Researcher: The surface in question is a patch of strands, loops and helix residues on NIP7, a 60S ribosome subunit biogenesis protein from Microsporidia. An 86-residue minibinder covers it with its second and third helices.

The target is: MSILVVTANYFWPSFSRPRRMRRLTQEESDKVFAKLDQFVGDRKDELLKDHNIYLHNKNVFYVSNLLYKKVSNIPKKNIAMIGTHIGRFTRSDRFFLKVGALNVLSAYVTKKVWIKWSAEMNFLYGNNVLKSHVLRTTEDLKDRDVVFLYNPRDVLLGFGITARNMDSFNRADHNSLFIIKQCDKGEYIRNEATIL

The starting binder is: GRRPSGLFDRLLLRVLKRQARRDLRRLRRFLKRFAASDKEARAVVEYIDETIREVDRATTVEEADQALDIYEILKDSAKDIKNRNQ

In silico complex, binder last:
């Protein structure tokens, strides 16, 4: 989901006025790409062919180069944010992807988990995936792999990281954690005002 | 990950491991309140225990840093568990 917001300076308190969108520093870029490379690997140039990333108030936006050029004649103080919100930096300057990244990254994913119909709503309400929820997986899942989650009809639900590798998964108790949820599409419904 | 190559790297590793243990233990203590009645909370507590053992074995800054990332992700799970048990 892409968001373009244009605000007038005159409504912001002076000490809380939002900062302008800017390019990331090399250190910031390194942190963002440390997370993106888990999905895109060698296909980074493909991801950035017609887009770039920008920072605004700890939030990272994936912005079409064409859109960025089109807004170039708007005073930057009147532009709060544009593009797709793909993630954010925490107070401790750790970068995490957010729900807006799902559609941007879905074309790059090779590691997948399908969950049972009975587990779909549990996941969309923000819960993790237990062993008993799993329908099937792609091969060669290791600890802490990033995986996309699907319902049985291949509808993308979100992504997370594996809590254990396949050998450990096969031996684990049915109530053992398998996927730690990082993003779920239920977040769109819960946070509509935030995800414009 | 890269092994620490000097005294400063070893001190950084020790600091990060201490921080990760403290954060994970605090989160574990909070979630144990729900673990008897909420199998999701129980599963997360078990995973926190596994993660603490990984922190104890960690020999690189990268390994300790990953545990801090896991902590941040698990905080979201803890929020969801808290909200549904109120």
């Amino acid at each position: 989901m892409s968001i373009l917001v244009v605000t007038a300076n005159y409504f912001w308190p002076s000490f809380s006025r939002p900062r302008r969108m800017r390019r990331l520093t090399q250190e910031e870029s390194d942190k963002v790409f440390a997370k993106l490379d888990q999905f895109v690997g060698d296909r980074k140039d493909e991801l950035l062919k017609d887009h770039n990333i920008y920072l605004h108030n700890k939030n990272v936006f994936y912005v079409s180069n064409l859109l960025y050029k089109k807004v170039s004649n708007i005073p930057k103080k009147n532009i709060a944010m544009i593009g797709t919100h793909i993630g954010r930096f925490t107070r401790s300057d750790r970068f995490f992807l957010k729900v807006g990244a799902l559609n941007v990254l879905s074309a790059y994913v090779t590691k997948k988990v399908w969950i049972k119909w009975s587990a779909e709503m549990n996941f969309l309400y923000g819960n993790n995936v237990l062993k008993s929820h799993v329908l099937r997986t792609t091969e060669d899942l290791k600890d802490r792999d990033v995986v996309f989650l699907y319902n049985p009809r291949d509808v993308l639900l979100g992504f997370g990281i594996t809590a254990r590798n396949m050998d450990s998964f096969n031996r684990a108790d049915h109530n053992s954690l398998f996927i730690i949820k990082q993003c779920d599409k239920g977040e769109y419904i819960r946070n509509e005002a935030t995800i414009l | 990950g890269r092994r620490p190559s000097g005294l400063f790297d070893r001190l950084l590793l020790r600091v990060l491991k201490r921080q990760a243990r403290r954060d994970l233990r605090r989160l574990r203590r909070f979630l144990k309140r729900f673990a008897a009645s909420d199998k999701e909370a129980r599963a997360v507590v078990e995973y926190i225990d596994e993660t603490i053992r990984e922190v104890d074995r960690a020999t690189t800054v990268e390994e300790a840093d990953q545990a801090l990332d896991i902590y941040e992700i698990l905080k979201d799970s803890a929020k969801d568990i808290k909200n549904r048990n109120q």

Modeller: Every structure and outcome here is computed, with no laboratory measurement behind it. Each candidate is built from the best design so far, the incumbent, and compared with it. Lys35 and all residues numbered 94 or higher are the target's; the others we discuss are the binder's.

Researcher: Take Glu40Thr, Leu68Glu and Ser77Leu. On helix 2, Glu40 hydrogen-bonds to Asn122 and touches Asn127 and Leu130. On helix 3, Leu68 rests against Arg94 and Ser77 hydrogen-bonds to Asn128. How does recognition of the target change?

Modeller: Predicted recognition suffers greatly. No reliable pose emerges, so contacts cannot tell us which replacement is responsible.

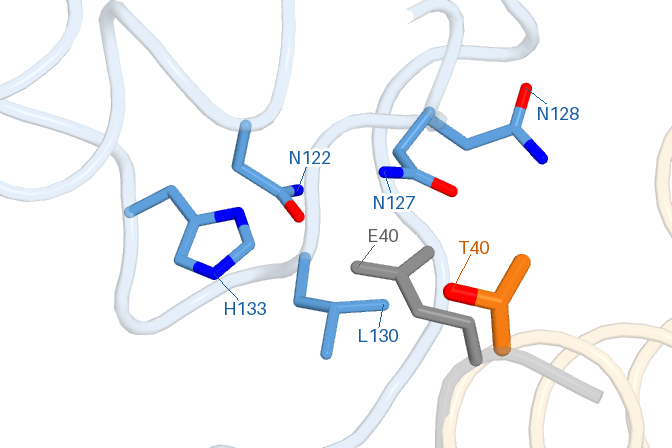
Glu40Thr is shown near Asn122, Asn127 and Leu130, with the old side chain gray, the new one orange and target residues blue. Throughout, dashed lines are the polar contacts of just the one model drawn; the text goes by what most predictions agree on, which may be fewer bonds.

Researcher: Consider Lys39Glu, Tyr47Leu and Asp69Ser. Lys39 touches Leu130. Tyr47, on helix 2, hydrogen-bonds to Arg144 and covers Ala163, Leu177 and Ile180. Asp69, on helix 3, forms salt bridges with Lys35 and Arg94 and touches Phe96. True or false: this candidate and the incumbent bind about equally?

Modeller: False; it is predicted to bind far worse, again without a dependable pose. Losing the ring and the salt bridges could both matter.

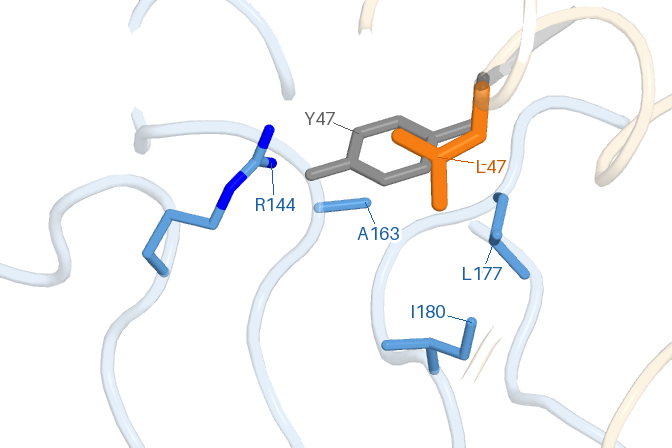
Tyr47Leu is shown with target Arg144, Ala163, Leu177 and Ile180.

Researcher: Lys39Val and Tyr47Phe revisit two of those sites, alongside Ile70Leu on helix 3, where isoleucine touches Arg144 and Ile161. Briefly, the effect on binding?

Modeller: Predicted binding improves, and this becomes the incumbent. Val39 meets Asn175, Leu70 retains Arg144, and Phe47 covers the same nonpolar patch without the hydrogen bond. The hydroxyl seems dispensable, though no single replacement can take the credit.

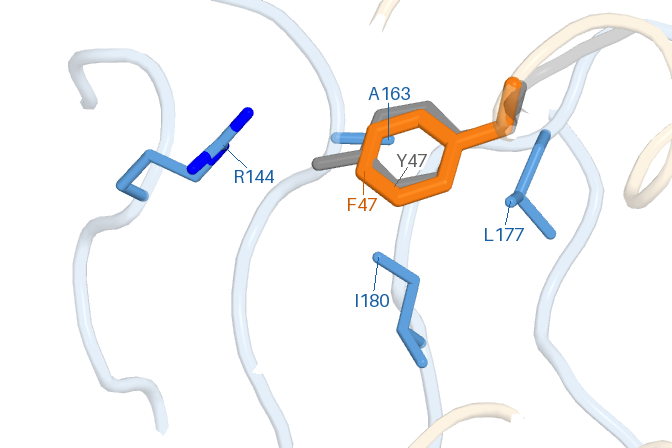
Tyr47Phe is shown with target Arg144, Ala163, Leu177 and Ile180.

Researcher: Asp65, on helix 3, holds Arg94 through a salt bridge and a backbone hydrogen bond. What affinity change is expected for Asp65Thr?

Modeller: The prediction is a decrease. Threonine makes no lasting target contact, and Asp69 loses its bridge to Lys35. This basic patch probably needs the negative charge.

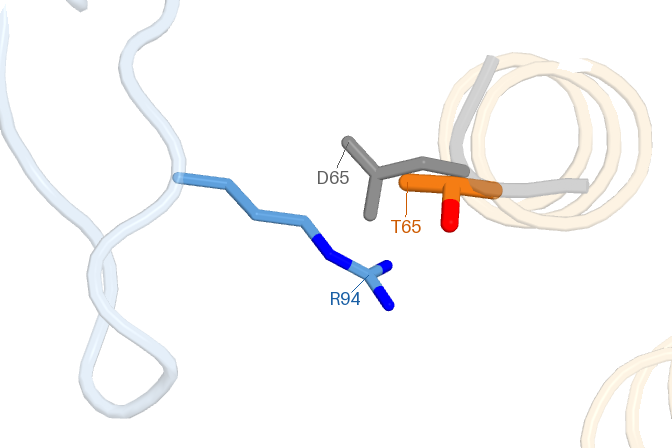
Asp65Thr is shown with target Arg94.

Researcher: Phe47Met replaces the ring lying over Ala163, Leu177 and Ile180. Is that a better binder?

Modeller: No, it is predicted to be poorer. Methionine reaches those residues and Arg144, but Glu50 loses its salt bridge to Arg164. A flat, rigid ring may seat the helix better than a flexible chain.

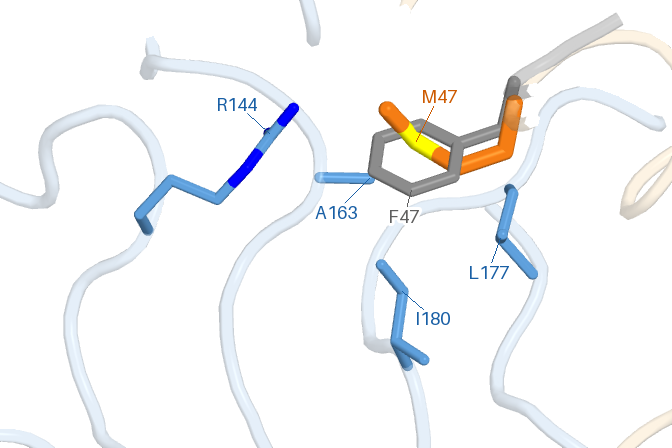
Phe47Met is shown with target Arg144, Ala163, Leu177 and Ile180.

Researcher: Now Asp69Trp, Leu70Met and Ile73Trp, all on helix 3. Asp69 pairs with Lys35 and Arg94, Leu70 touches Arg144, and Ile73 touches Phe96. What happens to recognition?

Modeller: Modelled recognition suffers. Trp69 lies against Lys35, Arg94, Phe95 and Phe96, Met70 adds Ile180, and Trp73 adds Arg144, Ile161 and Gln182. The wider contact apparently cannot repay the loss of Asp69's salt bridges and Asp65's backbone hydrogen bond.

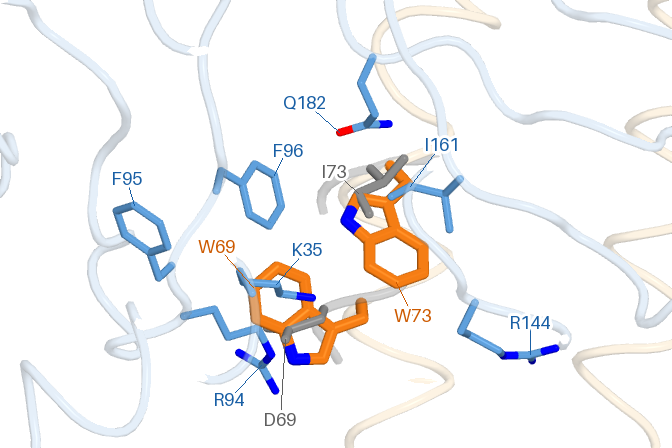
Ile73Trp and Asp69Trp are shown with target Lys35, Arg94, Phe96, Arg144 and Ile161.

Researcher: Leu74, on helix 3, only grazes Ile180. True or false: Leu74Arg binds about as well as the incumbent?

Modeller: False; predicted binding is far worse, with no trustworthy pose. Arginine may force a long, charged group into nonpolar surroundings or disturb the binder's own packing.

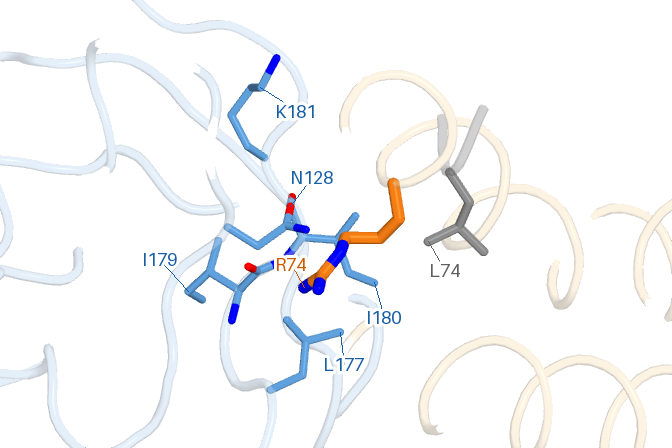
Leu74Arg is overlaid on the earlier design's pose near target Leu177, Ile180 and Lys181.

Researcher: Ala43, on helix 2, sits against Leu177. Briefly, Ala43Tyr and binding?

Modeller: It severely impairs predicted binding. Tyrosine hydrogen-bonds to Asp173 and touches Asn175 and Ser176, but leaves Leu177, while Glu40 loses Asn127. A small side chain probably lets the helix lie closer.

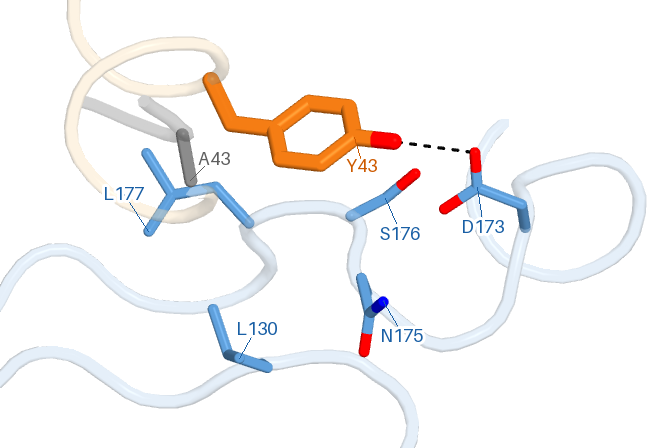
Ala43Tyr is shown with target Asp173, Asn175, Ser176 and Leu177.

Researcher: Next are Glu40Leu, Glu54Gln and Asp65Gln. In the incumbent, Glu40 touches Asn127, Glu54 on helix 2 pairs with Arg144 near the like-charged Asp143, and Asp65 holds Arg94. What is the expected affinity change?

Modeller: A large predicted decrease. Leu40 touches Asn127 and Leu130, Gln54 hydrogen-bonds to Arg144, and Gln65 hardly reaches Arg94. Helix 3 also loses other contacts with Arg94 and Phe96. Neutralising acids that face arginines is a plausible cause.

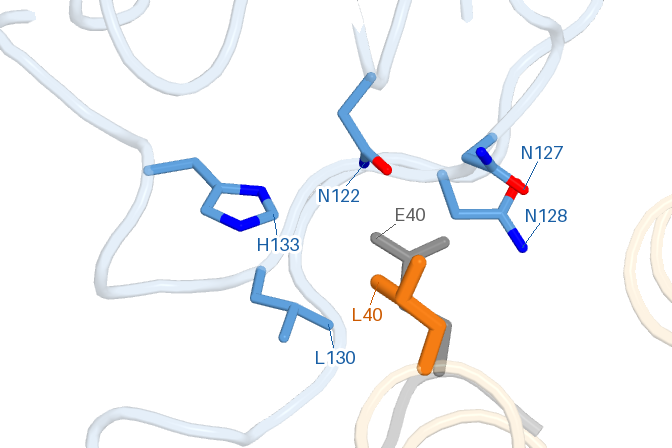
Glu40Leu is shown with target Asn127, Asn128 and Leu130.

Researcher: Take Leu68Glu, Asp69Trp and Arg84Leu. Leu68 leans on Arg94, Asp69 bridges Lys35 and Arg94, and Arg84, late in helix 3, hydrogen-bonds to Asn127. Is this candidate the better binder?

Modeller: No, it is computed to be poorer. Glu68 finds no stable partner, Trp69 touches Ile161, and Leu84 merely brushes Tyr125 and Asn127. The missing Asp69 salt bridges are again suspect, though not isolated.

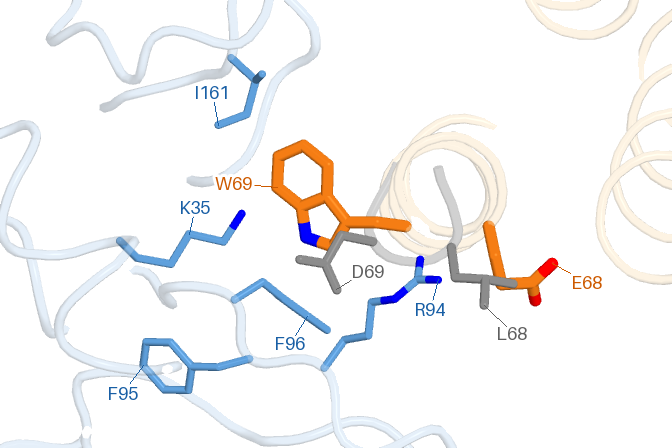
Asp69Trp and Leu68Glu are shown with target Lys35, Arg94, Phe96 and Ile161.

Researcher: Asp80, on helix 3, touches Gly126 and forms a salt bridge with Lys181. How does Asp80Asn affect recognition?

Modeller: Predicted recognition improves, so Asn80 joins the incumbent. It trades the salt bridge for a hydrogen bond to Gly126's backbone. Unlike a carboxylate, an amide can donate hydrogen bonds, which may suit this loop better.

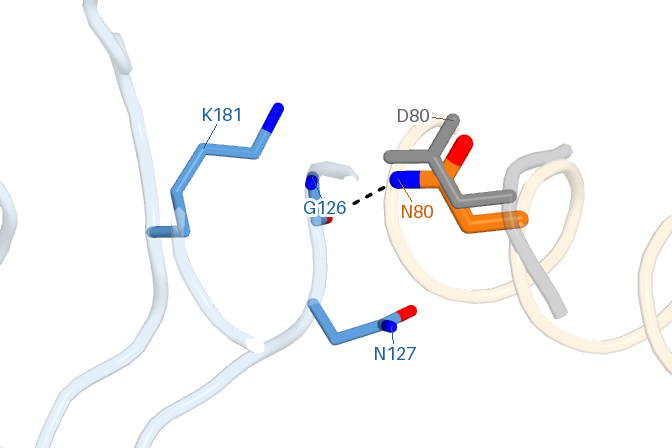
Asp80Asn is shown with target Gly126, Asn127 and Lys181.

Researcher: Arg84 hydrogen-bonds to Asn127. True or false: Arg84Asn and the incumbent bind about equally?

Modeller: True, as modelled, and the incumbent stays. Asn84 keeps that bond, and Asn80 also bonds to Asn127. The positive charge seems unnecessary.

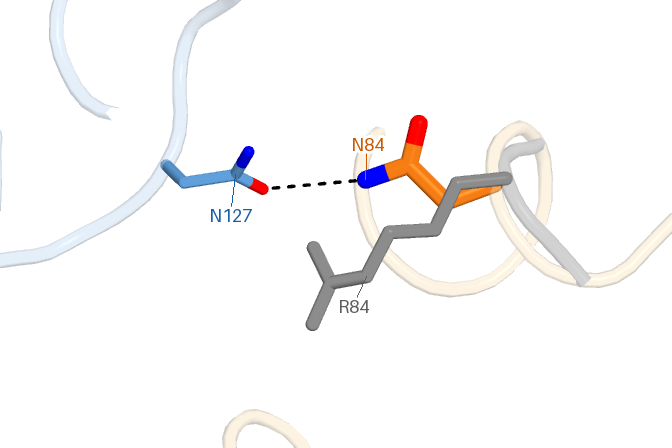
Arg84Asn is shown with target Asn127.

Researcher: Asp69Met alone replaces the acid that bridges Lys35 and Arg94 and touches Phe96. Briefly, its effect?

Modeller: It impairs predicted binding. Methionine simply rests on Arg94, and Asp65 loses its backbone hydrogen bond. This supports a preference for negative charge here, consistent with the serine and tryptophan candidates.

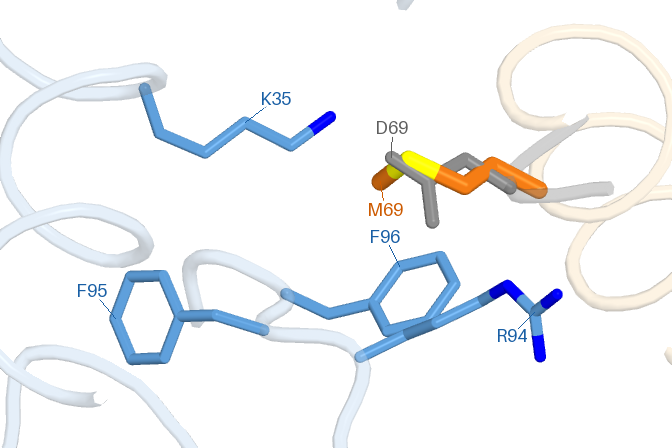
Asp69Met is shown with target Lys35, Arg94 and Phe96.

Researcher: Consider Glu40Gln, Glu50Arg and Thr51Leu on helix 2. Glu40 now hydrogen-bonds to Asn128's backbone and side chain, Glu50 pairs with Arg164, and Thr51 skims Arg144. What affinity change is expected?

Modeller: An increase is predicted, and all three enter the incumbent. Gln40 keeps the Asn128 bonds and adds contact with Asn127. Arg50 hydrogen-bonds to Ala163's backbone despite the positive Arg164 nearby, while Leu51 still only skims Arg144. Val39 gains Leu130, and Asn80's bond moves from Gly126 to Asn127. A better fit along that loop may contribute, but the effects are not separated.

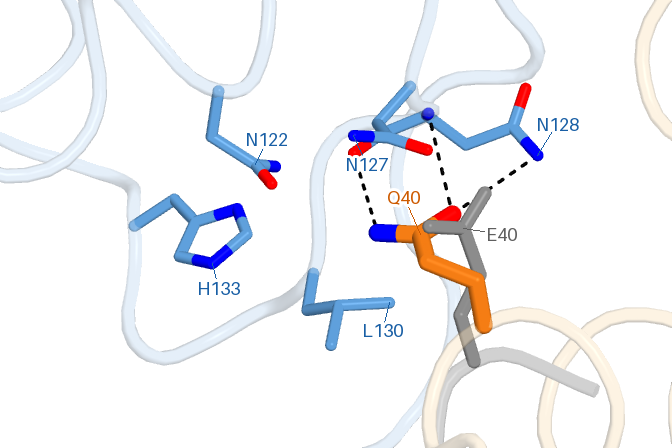
Glu40Gln is shown with target Asn127, Asn128 and Leu130.

Researcher: Now Gln40Tyr, Ala43Phe and Leu68Trp. Gln40 engages Asn127 and Asn128, Ala43 touches Leu177, and Leu68 touches Arg94. Does this bind better than the incumbent?

Modeller: No, it is predicted to be far poorer, and the pose shifts. Tyr40 hydrogen-bonds to Asn122 instead of Asn128, Phe43 leaves Leu177 for Asn175 and Ser176, and Trp68 stays on Arg94. Val39 and Asn80 lose contacts too. Given Ala43Tyr, bulk at position 43 is a likely contributor.

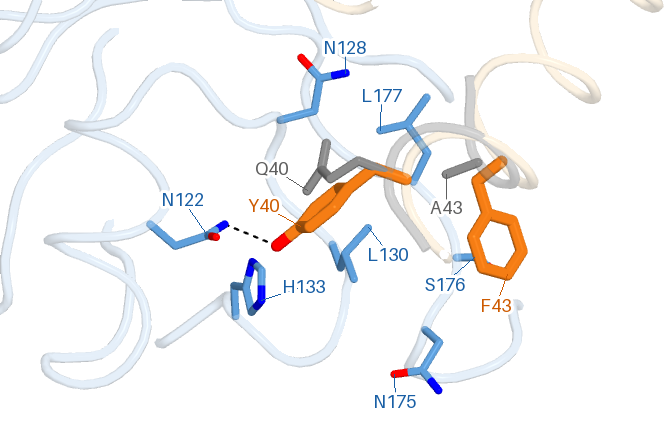
Gln40Tyr and Ala43Phe are shown with target Asn122, Asn128, Asn175 and Leu177.

Researcher: Take Arg50Glu, Ile73Leu and Arg84Ser. Arg50 bonds to Ala163's backbone, Ile73 touches Phe96 and Gln182, and Arg84 bonds to Asn127. How does recognition respond?

Modeller: Predicted recognition is essentially the same, so the incumbent stays. Glu50 regains the Arg164 bridge and Leu73 adds Ile161 and Ile180, while Ser84 has no settled contact and Gln40 loses a bond to Asn128. Gains and losses may cancel.

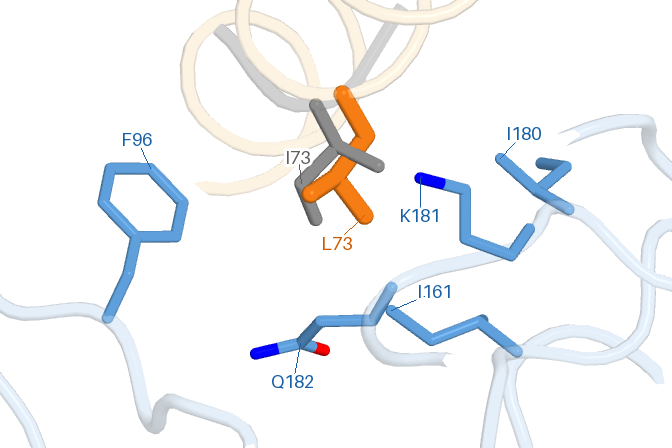
Ile73Leu is shown with target Phe96, Ile161, Ile180 and Gln182.

Researcher: Arg84Gln puts an amide where arginine bonds to Asn127. True or false: binding is about equal?

Modeller: True in the prediction, and Arg84 remains. Glutamine also bonds to Asn127, again suggesting that charge matters little here.

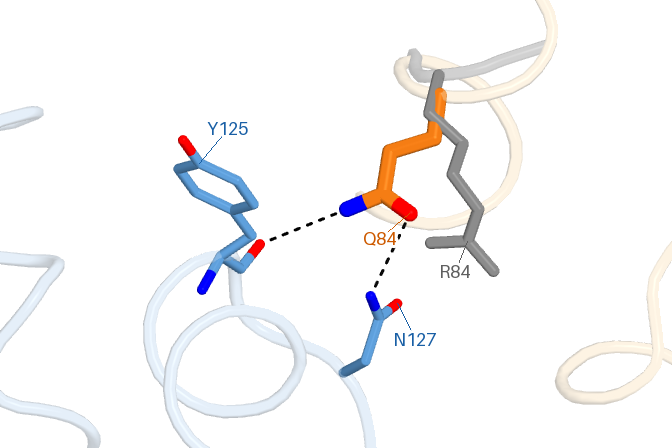
Arg84Gln is shown with target Tyr125 and Asn127.

Researcher: Arg50Glu and Arg84Ser replace the partners of Ala163 and Asn127 again, now with Arg53Glu, at a helix 2 site lacking persistent target contact. Briefly, the effect on binding?

Modeller: Essentially none is predicted, and the incumbent stands. Glu50 pairs with Arg164, Glu53 and Ser84 find no regular partner, and Asn80 regains Gly126's backbone. These sites seem tolerant, which cautions against crediting Arg50 for the earlier gain.

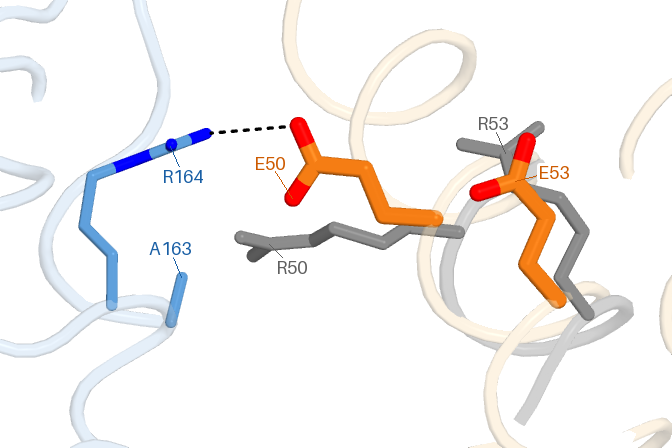
Arg50Glu and Arg53Glu are shown with target Ala163 and Arg164.

Researcher: Which design is best overall?

Modeller: The one carrying Lys39Val, Glu40Gln, Tyr47Phe, Glu50Arg, Thr51Leu, Ile70Leu and Asp80Asn. It is predicted to bind far better than the start, with a confidently modelled interface.

Its sequence is: GRRPSGLFDRLLLRVLKRQARRDLRRLRRFLKRFAASDVQARAVVEFIDRLIREVDRATTVEEADQALDLYEILKDSAKNIKNRNQ

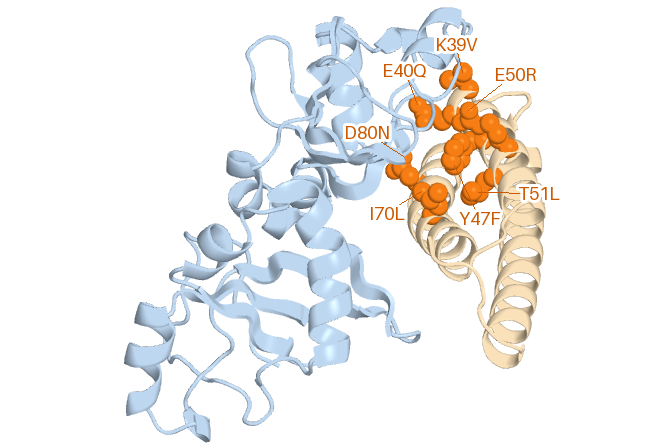
The whole final complex shows the target in pale blue and the binder in pale orange, with side chains that differ from the start as orange spheres.

Researcher: What does this target want from a binder?

Modeller: On helix 2, the predictions favor a small Ala43 against Leu177 and an aromatic Phe47 over Ala163, Leu177 and Ile180. On helix 3, they favor the acids Asp65 and Asp69 facing the basic patch of Arg94 and Lys35. Along the target's Gly126 to Asn128 loop, they favor neutral hydrogen-bonding amides: Asn80 and, less certainly, Gln40. Val39, Leu70 and Ile73 supply nonpolar contact and Glu54 pairs with Arg144, though none is examined alone. Positions 50, 53 and 84 appear to accept other polar residues.

The predictions argue against bulk at 43, a non-aromatic chain at 47, arginine at 74, and giving up the acids at 65 and 69, even for larger side chains that touch more of the target.